# Fitting a nanobody to a DUF3874 protein

How can a binder grip a surface where greasy side chains lie among polar and charged ones? It must cover the nonpolar parts without stranding a charge away from water. That is the problem at this largely helical site on a DUF3874 domain-containing protein from Phocaeicola vulgatus. Every structure and binding effect described here is computed, not measured.

Target: MRNDAFLRRPIEESLFYSCFSLPRDGEKFQRWTIGQIYEVMKKASPETMRDVKMRTFGKHLALMGVKKLHTRYGDQYLLNRL

Starting nanobody: QVQLQESGGGLVQPGGSLRLSCAASGLTSRVIIMSWYRQAPGKERELVATTFVRVNVTQYADSVKGRFTISRDNAKNTVSLQMNSLKPEDTAVYYCNLVALRGSTFESYWGQGTQVTVSS

The two are predicted to dock like this:
């Protein structure tokens, strides 16, 4: 697969902010698992998500400053669906 | 009923330019992604250019970077592709794609395509 022939990183950041917003202090928020986030983004743009792995994208969300809750059953990210 | 209409294709010599346009009618949902794809005979469709409306970010395939420019008119839900320094390898049917958001549902719309032929 020629990744350089299509899109370059960090294009999934642009897609993420086309689907979600980060809650401001005091704003209501929803809880999203990485799997749920991934599915929304794949439905929005399968091409952008073709080479994006779920675990790697979860690490990327943390670097982008997306807050999360750690639970015994997995992480839940604090987001609002657009 | 949503319709996308591409225009601006045609026959051009190598080194020439064309400007493609895609106009949407009947669209009532919010466009979040505007893209151009192309498909040459016997090949798979490939992404050429895309723009993410909310964040105003544009990205291009490496094969067209520096030669093609995507632009949009938000007031008219129109997206354009300026294609300069055209090469025979750019010969393909070019398709417009719009992804829109209605509530929480994504809607993906495609035009019927416009032929671009670059031949000496």
């Amino acid at each position: 697969m020629r990744n350089d022939a299509f899109l370059r990183r960090p294009i999934e950041e642009s897609l993420f902010y086309s689907c979600f917003s980060l809650p401001r202090d005091g704003e209501k928020f929803q809880r999203w698992t990485i799997g749920q986030i991934y599915e929304v983004m794949k439905k929005a743009s399968p091409e952008t998500m073709r080479d994006v792995k779920m675990r790697t994208f979860g690490k990327h969300l943390a670097l982008m400053g997306v807050k999360k809750l750690h639970t015994r059953y997995g992480d839940q990210y604090l987001l609002n669906r657009l | 009923q949503v319709q996308l209409q591409e225009s601006g294709g045609g026959l051009v010599q190598p080194g020439g330019s064309l400007r493609l346009s895609c106009a949407a009618s009947g669209l009532t949902s919010r466009v979040i992604i505007m893209s151009w794809y192309r498909q040459a005979p016997g090949k798979e469709r490939e992404l050429v250019a895309t723009t993410f409306v909310r964040v105003n970010v544009t990205q291009y395939a490496d094969s067209v970077k520096g030669r093609f420019t995507i632009s949009r008119d938000n007031a008219k839900n129109t997206v354009s592709l300026q294609m300069n320094s055209l090469k025979p390898e750019d010969t393909a049917v070019y398709y417009c794609n719009l992804v829109a958001l209605r509530g929480s549902t994504f809607e993906s719309y495609w035009g019927q395509g416009t032929q671009v032929t670059v031949s000496s």

Numbering runs sequentially along each chain, without an antibody scheme. Mutations are always in the binder, and the baseline is the best design so far.

## 1. Position 105

Thr105, in CDR3, makes no lasting target contact. If we change threonine 105 to aspartate, do we lose affinity?

No, we are predicted to gain it, and the mutation is kept. Asp105 makes no lasting contact either, so contacts leave the gain unexplained.

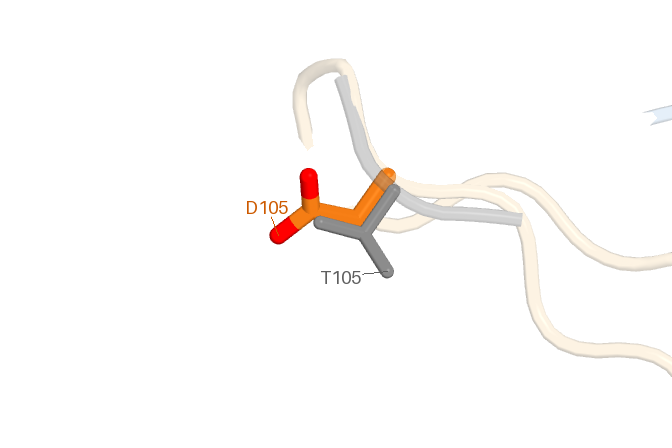
Threonine 105 to aspartate, with the old side chain gray, the new one orange and no target residue (blue in other close-ups) near enough to draw. Dashes in these pictures mark polar contacts in a single prediction; a bond that most other predictions lack is treated as absent in the text.

## 2. Position 55

Val55, in CDR2, rests against the target's Tyr17. Does valine 55 to arginine undermine what the baseline does well?

Yes, severely: the calculation finds no reliable bound arrangement. A long, charged side chain probably fits poorly where a compact one meets an aromatic ring.

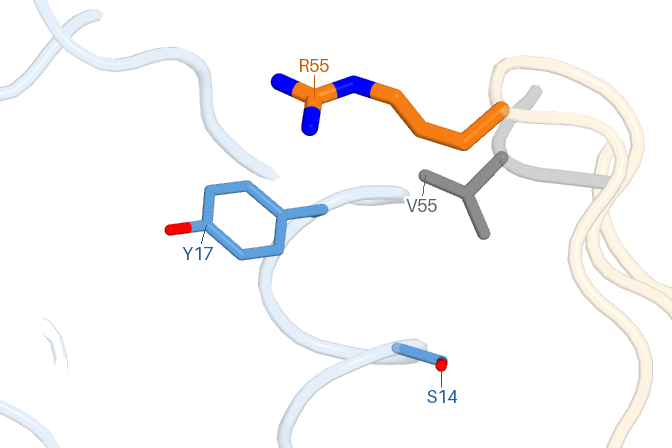
Valine 55 to arginine, beside target Ser14 and Tyr17.

## 3. Position 104

The backbone of CDR3's Ser104 hydrogen-bonds to the target's Arg81. Should serine 104 to isoleucine be considered a downgrade?

No, it is a predicted upgrade and joins the baseline. Ile104 keeps the bond and also leans on Arg81, plausibly using the nonpolar stretch of the arginine side chain.

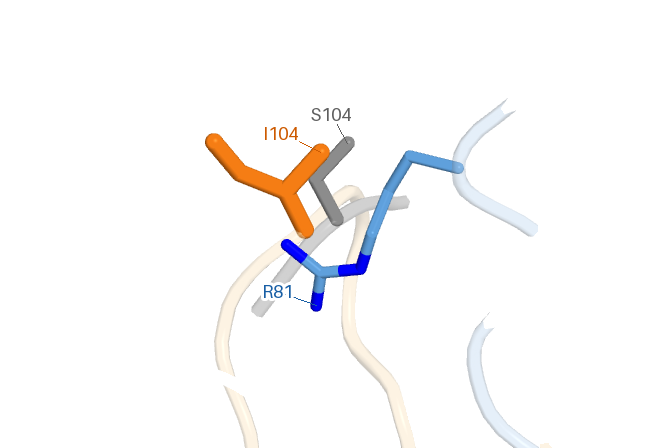
Serine 104 to isoleucine, beside target Arg81.

## 4. Positions 52, 103 and 105

CDR2's Phe52 covers the target's Ile11, Ser14 and Leu15, while Gly103 and Asp105 have no steady partners. Would phenylalanine 52 to tryptophan, glycine 103 to leucine and aspartate 105 to asparagine together help or hurt?

They are predicted to hurt greatly, leaving no trustworthy pose. Tryptophan may be too bulky, but the three effects cannot be separated.

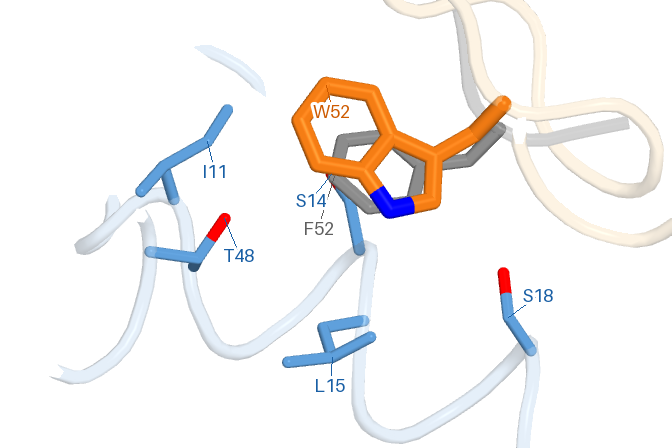
Phenylalanine 52 to tryptophan, near target Ile11, Ser14 and Leu15.

## 5. Position 101

Leu101, in CDR3, only grazes the target's Arg81 and Leu82. Does leucine 101 to isoleucine sacrifice binding strength?

Yes, predicted strength falls. Ile101 grazes the same pair, and the binder's Ile104 stops resting on Arg81. Branching nearer the backbone may nudge the loop, with consequences that depend on its surroundings.

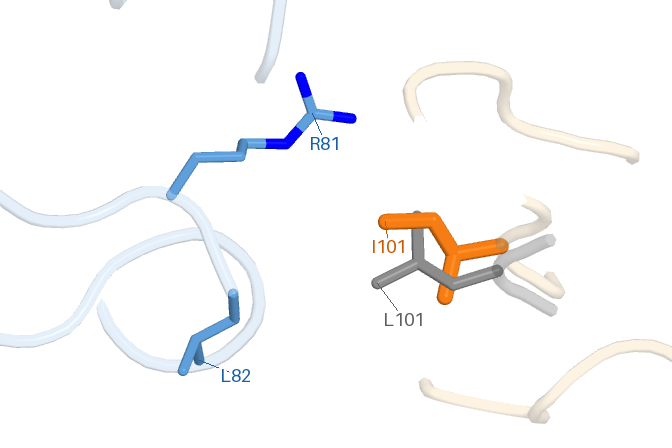
Leucine 101 to isoleucine, beside target Arg81 and Leu82.

## 6. Positions 50, 104 and 106

CDR2's Thr50 touches the target's Ile11, Ile104 holds Arg81, and CDR3's Phe106 nestles among Cys19, Val40, Lys43, Ala44 and Arg81. How should we rate threonine 50 to glutamate, isoleucine 104 to aspartate and phenylalanine 106 to tryptophan together?

Very harmful, most likely, since no credible complex is modelled. A charge beside Ile11, lost packing and an oversized ring could each contribute.

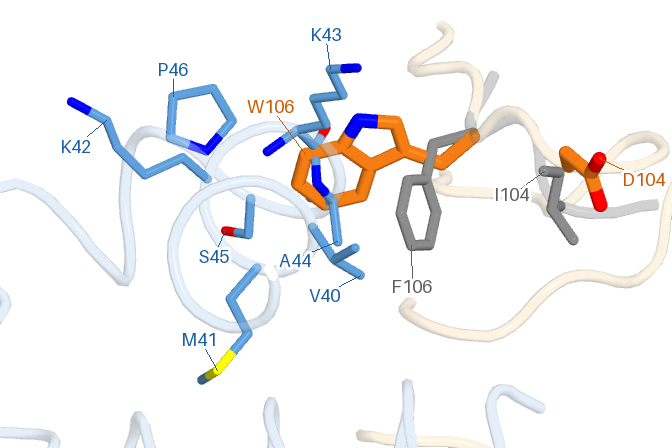
Phenylalanine 106 to tryptophan and isoleucine 104 to aspartate, overlaid on the earlier pose, with target Val40 through Pro46.

## 7. Position 28

Thr28, in CDR1, has no stable target contact. Do we lose affinity with threonine 28 to isoleucine?

Yes, computed affinity falls, although Ile28 also finds no partner. Elsewhere, Ile104 stops packing against the target's Arg81, while the binder's Lys65 moves away from the like-charged target Arg8. These mixed changes offer no clear explanation.

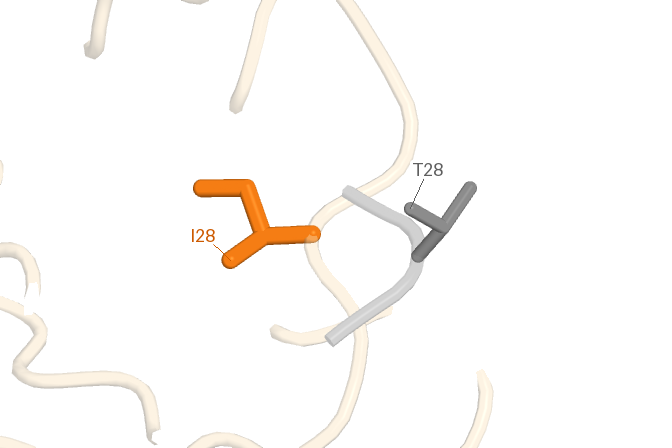
Threonine 28 to isoleucine, with no target residue near enough to draw.

## 8. Position 104

Ile104 both packs against the target's Arg81 and bonds to it through the backbone. Does isoleucine 104 to aspartate, alone, undermine the baseline?

Yes, the model says it does. The backbone bond survives, but neither residue 104 nor Phe106 now packs against Arg81. No salt bridge forms, suggesting that nonpolar contact serves better here than opposite charge.

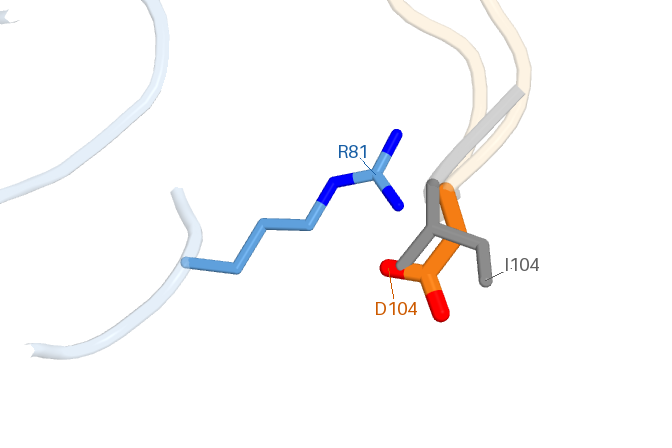
Isoleucine 104 to aspartate, beside target Arg81.

## 9. Position 52

Phe52 lies across the target's Ile11, Ser14 and Leu15. Is phenylalanine 52 to serine a downgrade?

Yes, a large one in the prediction, with no dependable pose. Small, polar serine presumably leaves this mostly greasy patch uncovered.

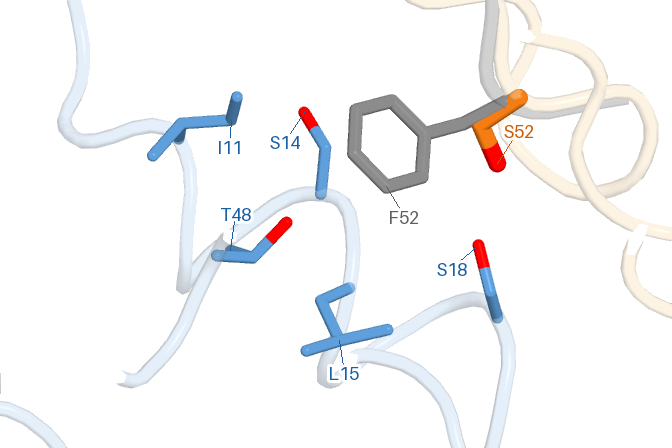
Phenylalanine 52 to serine, overlaid on the earlier pose, near target Ile11, Ser14 and Leu15.

## 10. Position 106

Phe106 reaches the target's Cys19, Val40, Lys43, Ala44 and Arg81. Would phenylalanine 106 to methionine help or hurt?

It is expected to hurt badly. Met106 retains only Ala44, and although the binder's Leu101 settles against Leu82, Ile104 loses its packing on Arg81. A slender, flexible chain apparently cannot replace the broad ring.

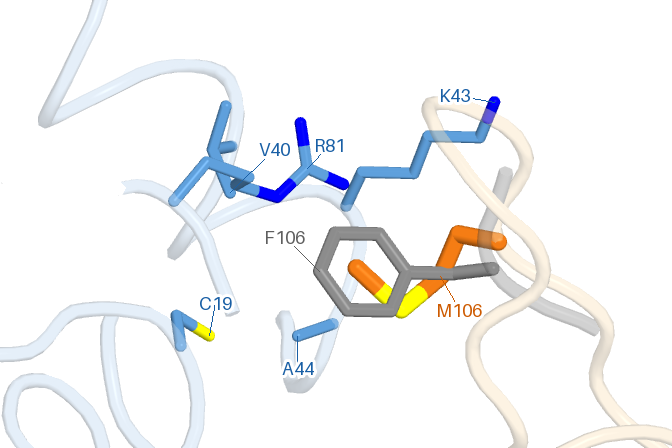
Phenylalanine 106 to methionine, among target Cys19, Val40, Lys43, Ala44 and Arg81.

## 11. Position 106

With the ring's same contacts at stake, does phenylalanine 106 to leucine sacrifice strength?

Yes, predicted strength drops sharply. Leu106 keeps the target's Val40, Lys43 and Ala44 but misses Cys19 and Arg81, and Ile104 again loses its packing. New contacts from the binder's Ile33 to Ala44 and Leu101 to Leu82 do not compensate. Shape and reach seem to matter beyond greasiness.

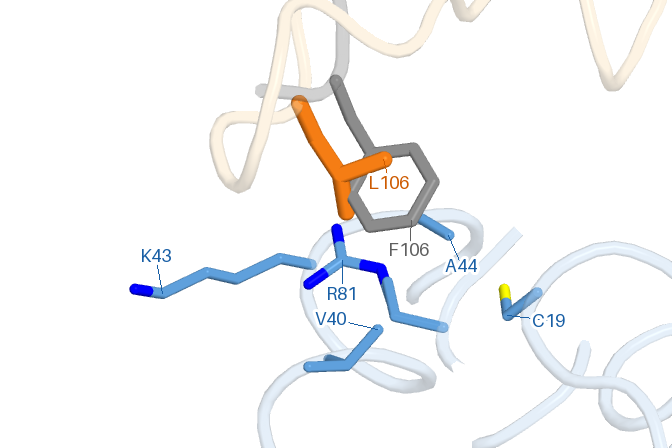
Phenylalanine 106 to leucine, among target Cys19, Val40, Lys43, Ala44 and Arg81.

## 12. Position 52

How does phenylalanine 52 to leucine rate, where the ring covers the target's Ile11, Ser14 and Leu15?

Very harmful, by the calculation, which yields no convincing pose. Leucine is nonpolar but probably lacks the flat face this patch suits.

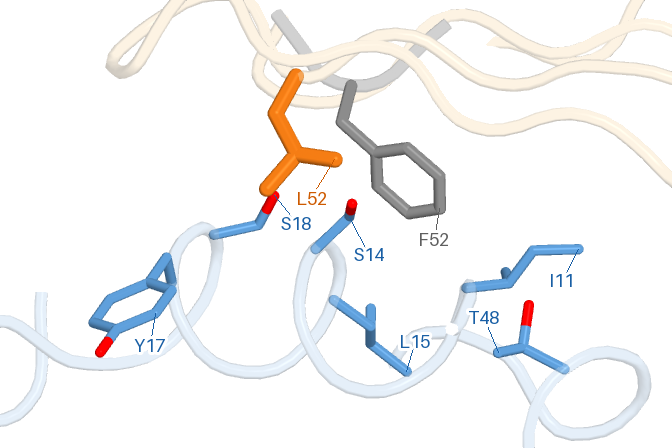
Phenylalanine 52 to leucine, near target Ile11, Ser14 and Leu15.

## 13. Positions 52, 101 and 105

Phe52 covers the target's Ile11 patch, Leu101 brushes Arg81 and Leu82, and Asp105 has no steady partner. Do we lose affinity with phenylalanine 52 to glycine, leucine 101 to lysine and aspartate 105 to phenylalanine?

Yes, predicted affinity plunges, and the binder shifts. Gly52 skims Ile11 and Ser14, Lys101 skims Ser18 and Leu82, and Phe105 stays unpartnered. The binder's Ile32 and Ile33 gain contacts, but Val57 leaves Ser14 and Ile104 loses Arg81 altogether. Removing the ring is a plausible cause, though not isolated here.

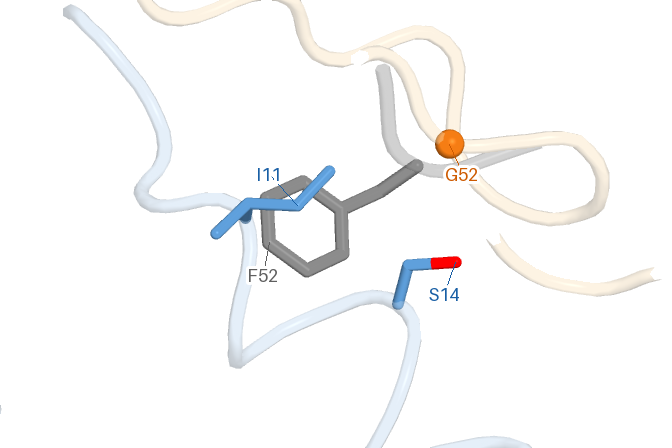
Phenylalanine 52 to glycine, with the old binder overlaid on the new pose, near target Ile11 and Ser14.

## 14. Positions 56, 57 and 104

In CDR2, Asn56 has no steady partner and Val57 touches the target's Ser14, while Ile104 holds Arg81. Do asparagine 56 to aspartate, valine 57 to threonine and isoleucine 104 to aspartate undermine the baseline?

Yes, modelled binding weakens. Asp56 stays unpartnered, Thr57 hydrogen-bonds to Ser14, and the binder's Gln59 bonds to the backbone of Ile11. Asp104 keeps only its backbone bond and, having hurt alone, may outweigh those additions.

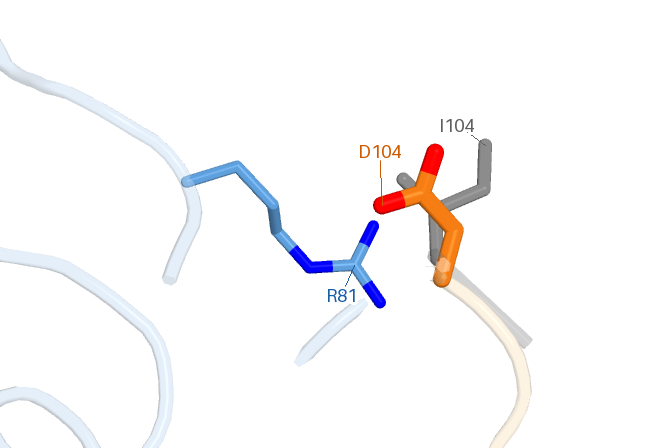
Isoleucine 104 to aspartate, beside target Arg81.

## 15. Position 52

Given the ring's hold on the target's Ile11, Ser14 and Leu15, is phenylalanine 52 to valine a downgrade?

Yes, a steep one, as no reliable complex is predicted. Valine is probably too short to span the patch.

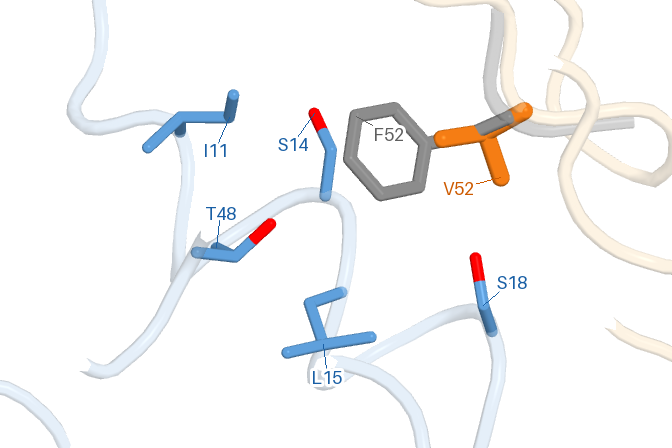
Phenylalanine 52 to valine, overlaid on the earlier pose, near target Ile11, Ser14 and Leu15.

## 16. Positions 28, 57 and 101

Thr28 has no steady partner, Val57 touches the target's Ser14, and Leu101 grazes Arg81 and Leu82. Would threonine 28 to isoleucine, valine 57 to threonine and leucine 101 to isoleucine help or hurt?

They are predicted to help, and all three enter the baseline. Ile28 remains unpartnered, Thr57 hydrogen-bonds to Ser14, and Ile101 packs against Leu82. The binder's Ile32 gains Ser18, while Ile104 loses its packing on Arg81.

Both isoleucine mutations hurt alone, so context evidently matters. Threonine adds a hydroxyl to a valine-like shape, which may suit Ser14, but no variant tests it alone.

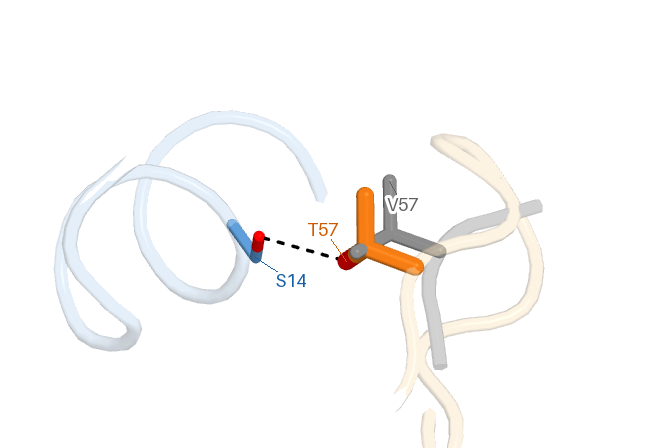
Valine 57 to threonine, beside target Ser14.

## 17. Position 52

Phe52 still covers the target's Ile11, Ser14 and Leu15. Does phenylalanine 52 to glutamate sacrifice strength?

Yes, heavily in the prediction, and no believable pose emerges. The mutation removes the ring and would likely press a charge against nonpolar side chains.

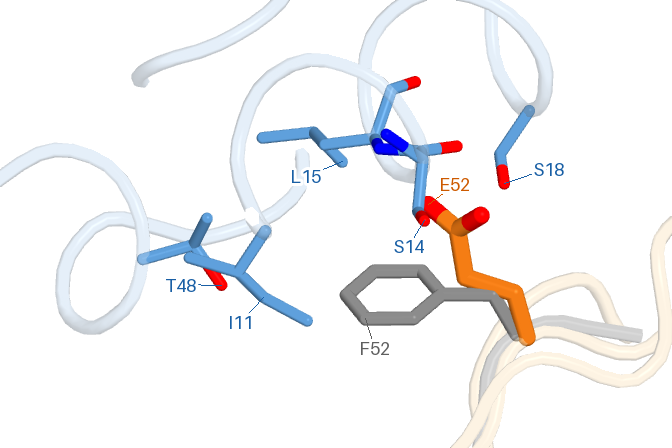
Phenylalanine 52 to glutamate, overlaid on the earlier pose, near target Ile11, Ser14 and Leu15.

## What does this target want?

Variant 16 is the best overall, carrying Ile28, Thr57, Ile101, Ile104 and Asp105. It is predicted to bind far better than the start, with moderate confidence in its interface.

Final nanobody: QVQLQESGGGLVQPGGSLRLSCAASGLISRVIIMSWYRQAPGKERELVATTFVRVNTTQYADSVKGRFTISRDNAKNTVSLQMNSLKPEDTAVYYCNLVAIRGIDFESYWGQGTQVTVSS

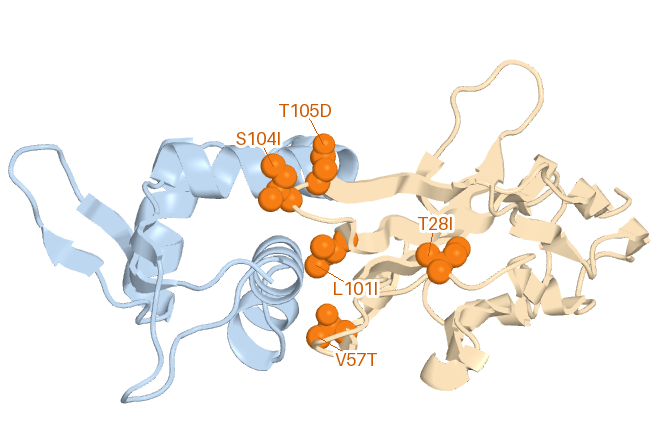
The final complex, with the target pale blue, the binder pale orange and side chains that differ from the start as orange spheres.

Above all, the predictions favor two binder phenylalanines: Phe52 over the target's Ile11, Ser14 and Leu15, and Phe106 among Cys19, Val40, Lys43, Ala44 and Arg81. Every variant replacing either fares far worse, although tryptophan and glycine appear only in combinations.

Around these rings, they favor compact Val55 against the target's Tyr17 and isoleucine at 104, whose backbone bond to Arg81 persists even when its packing does not. Thr57 bonding to Ser14 and Ile101 against Leu82 are supported only as a package with Ile28. Asp105 helps without an evident contact.

The predictions argue against shrinking either ring, placing charge at binder positions 52, 55 or 104, and assuming that a mutation behaves the same alone as in company.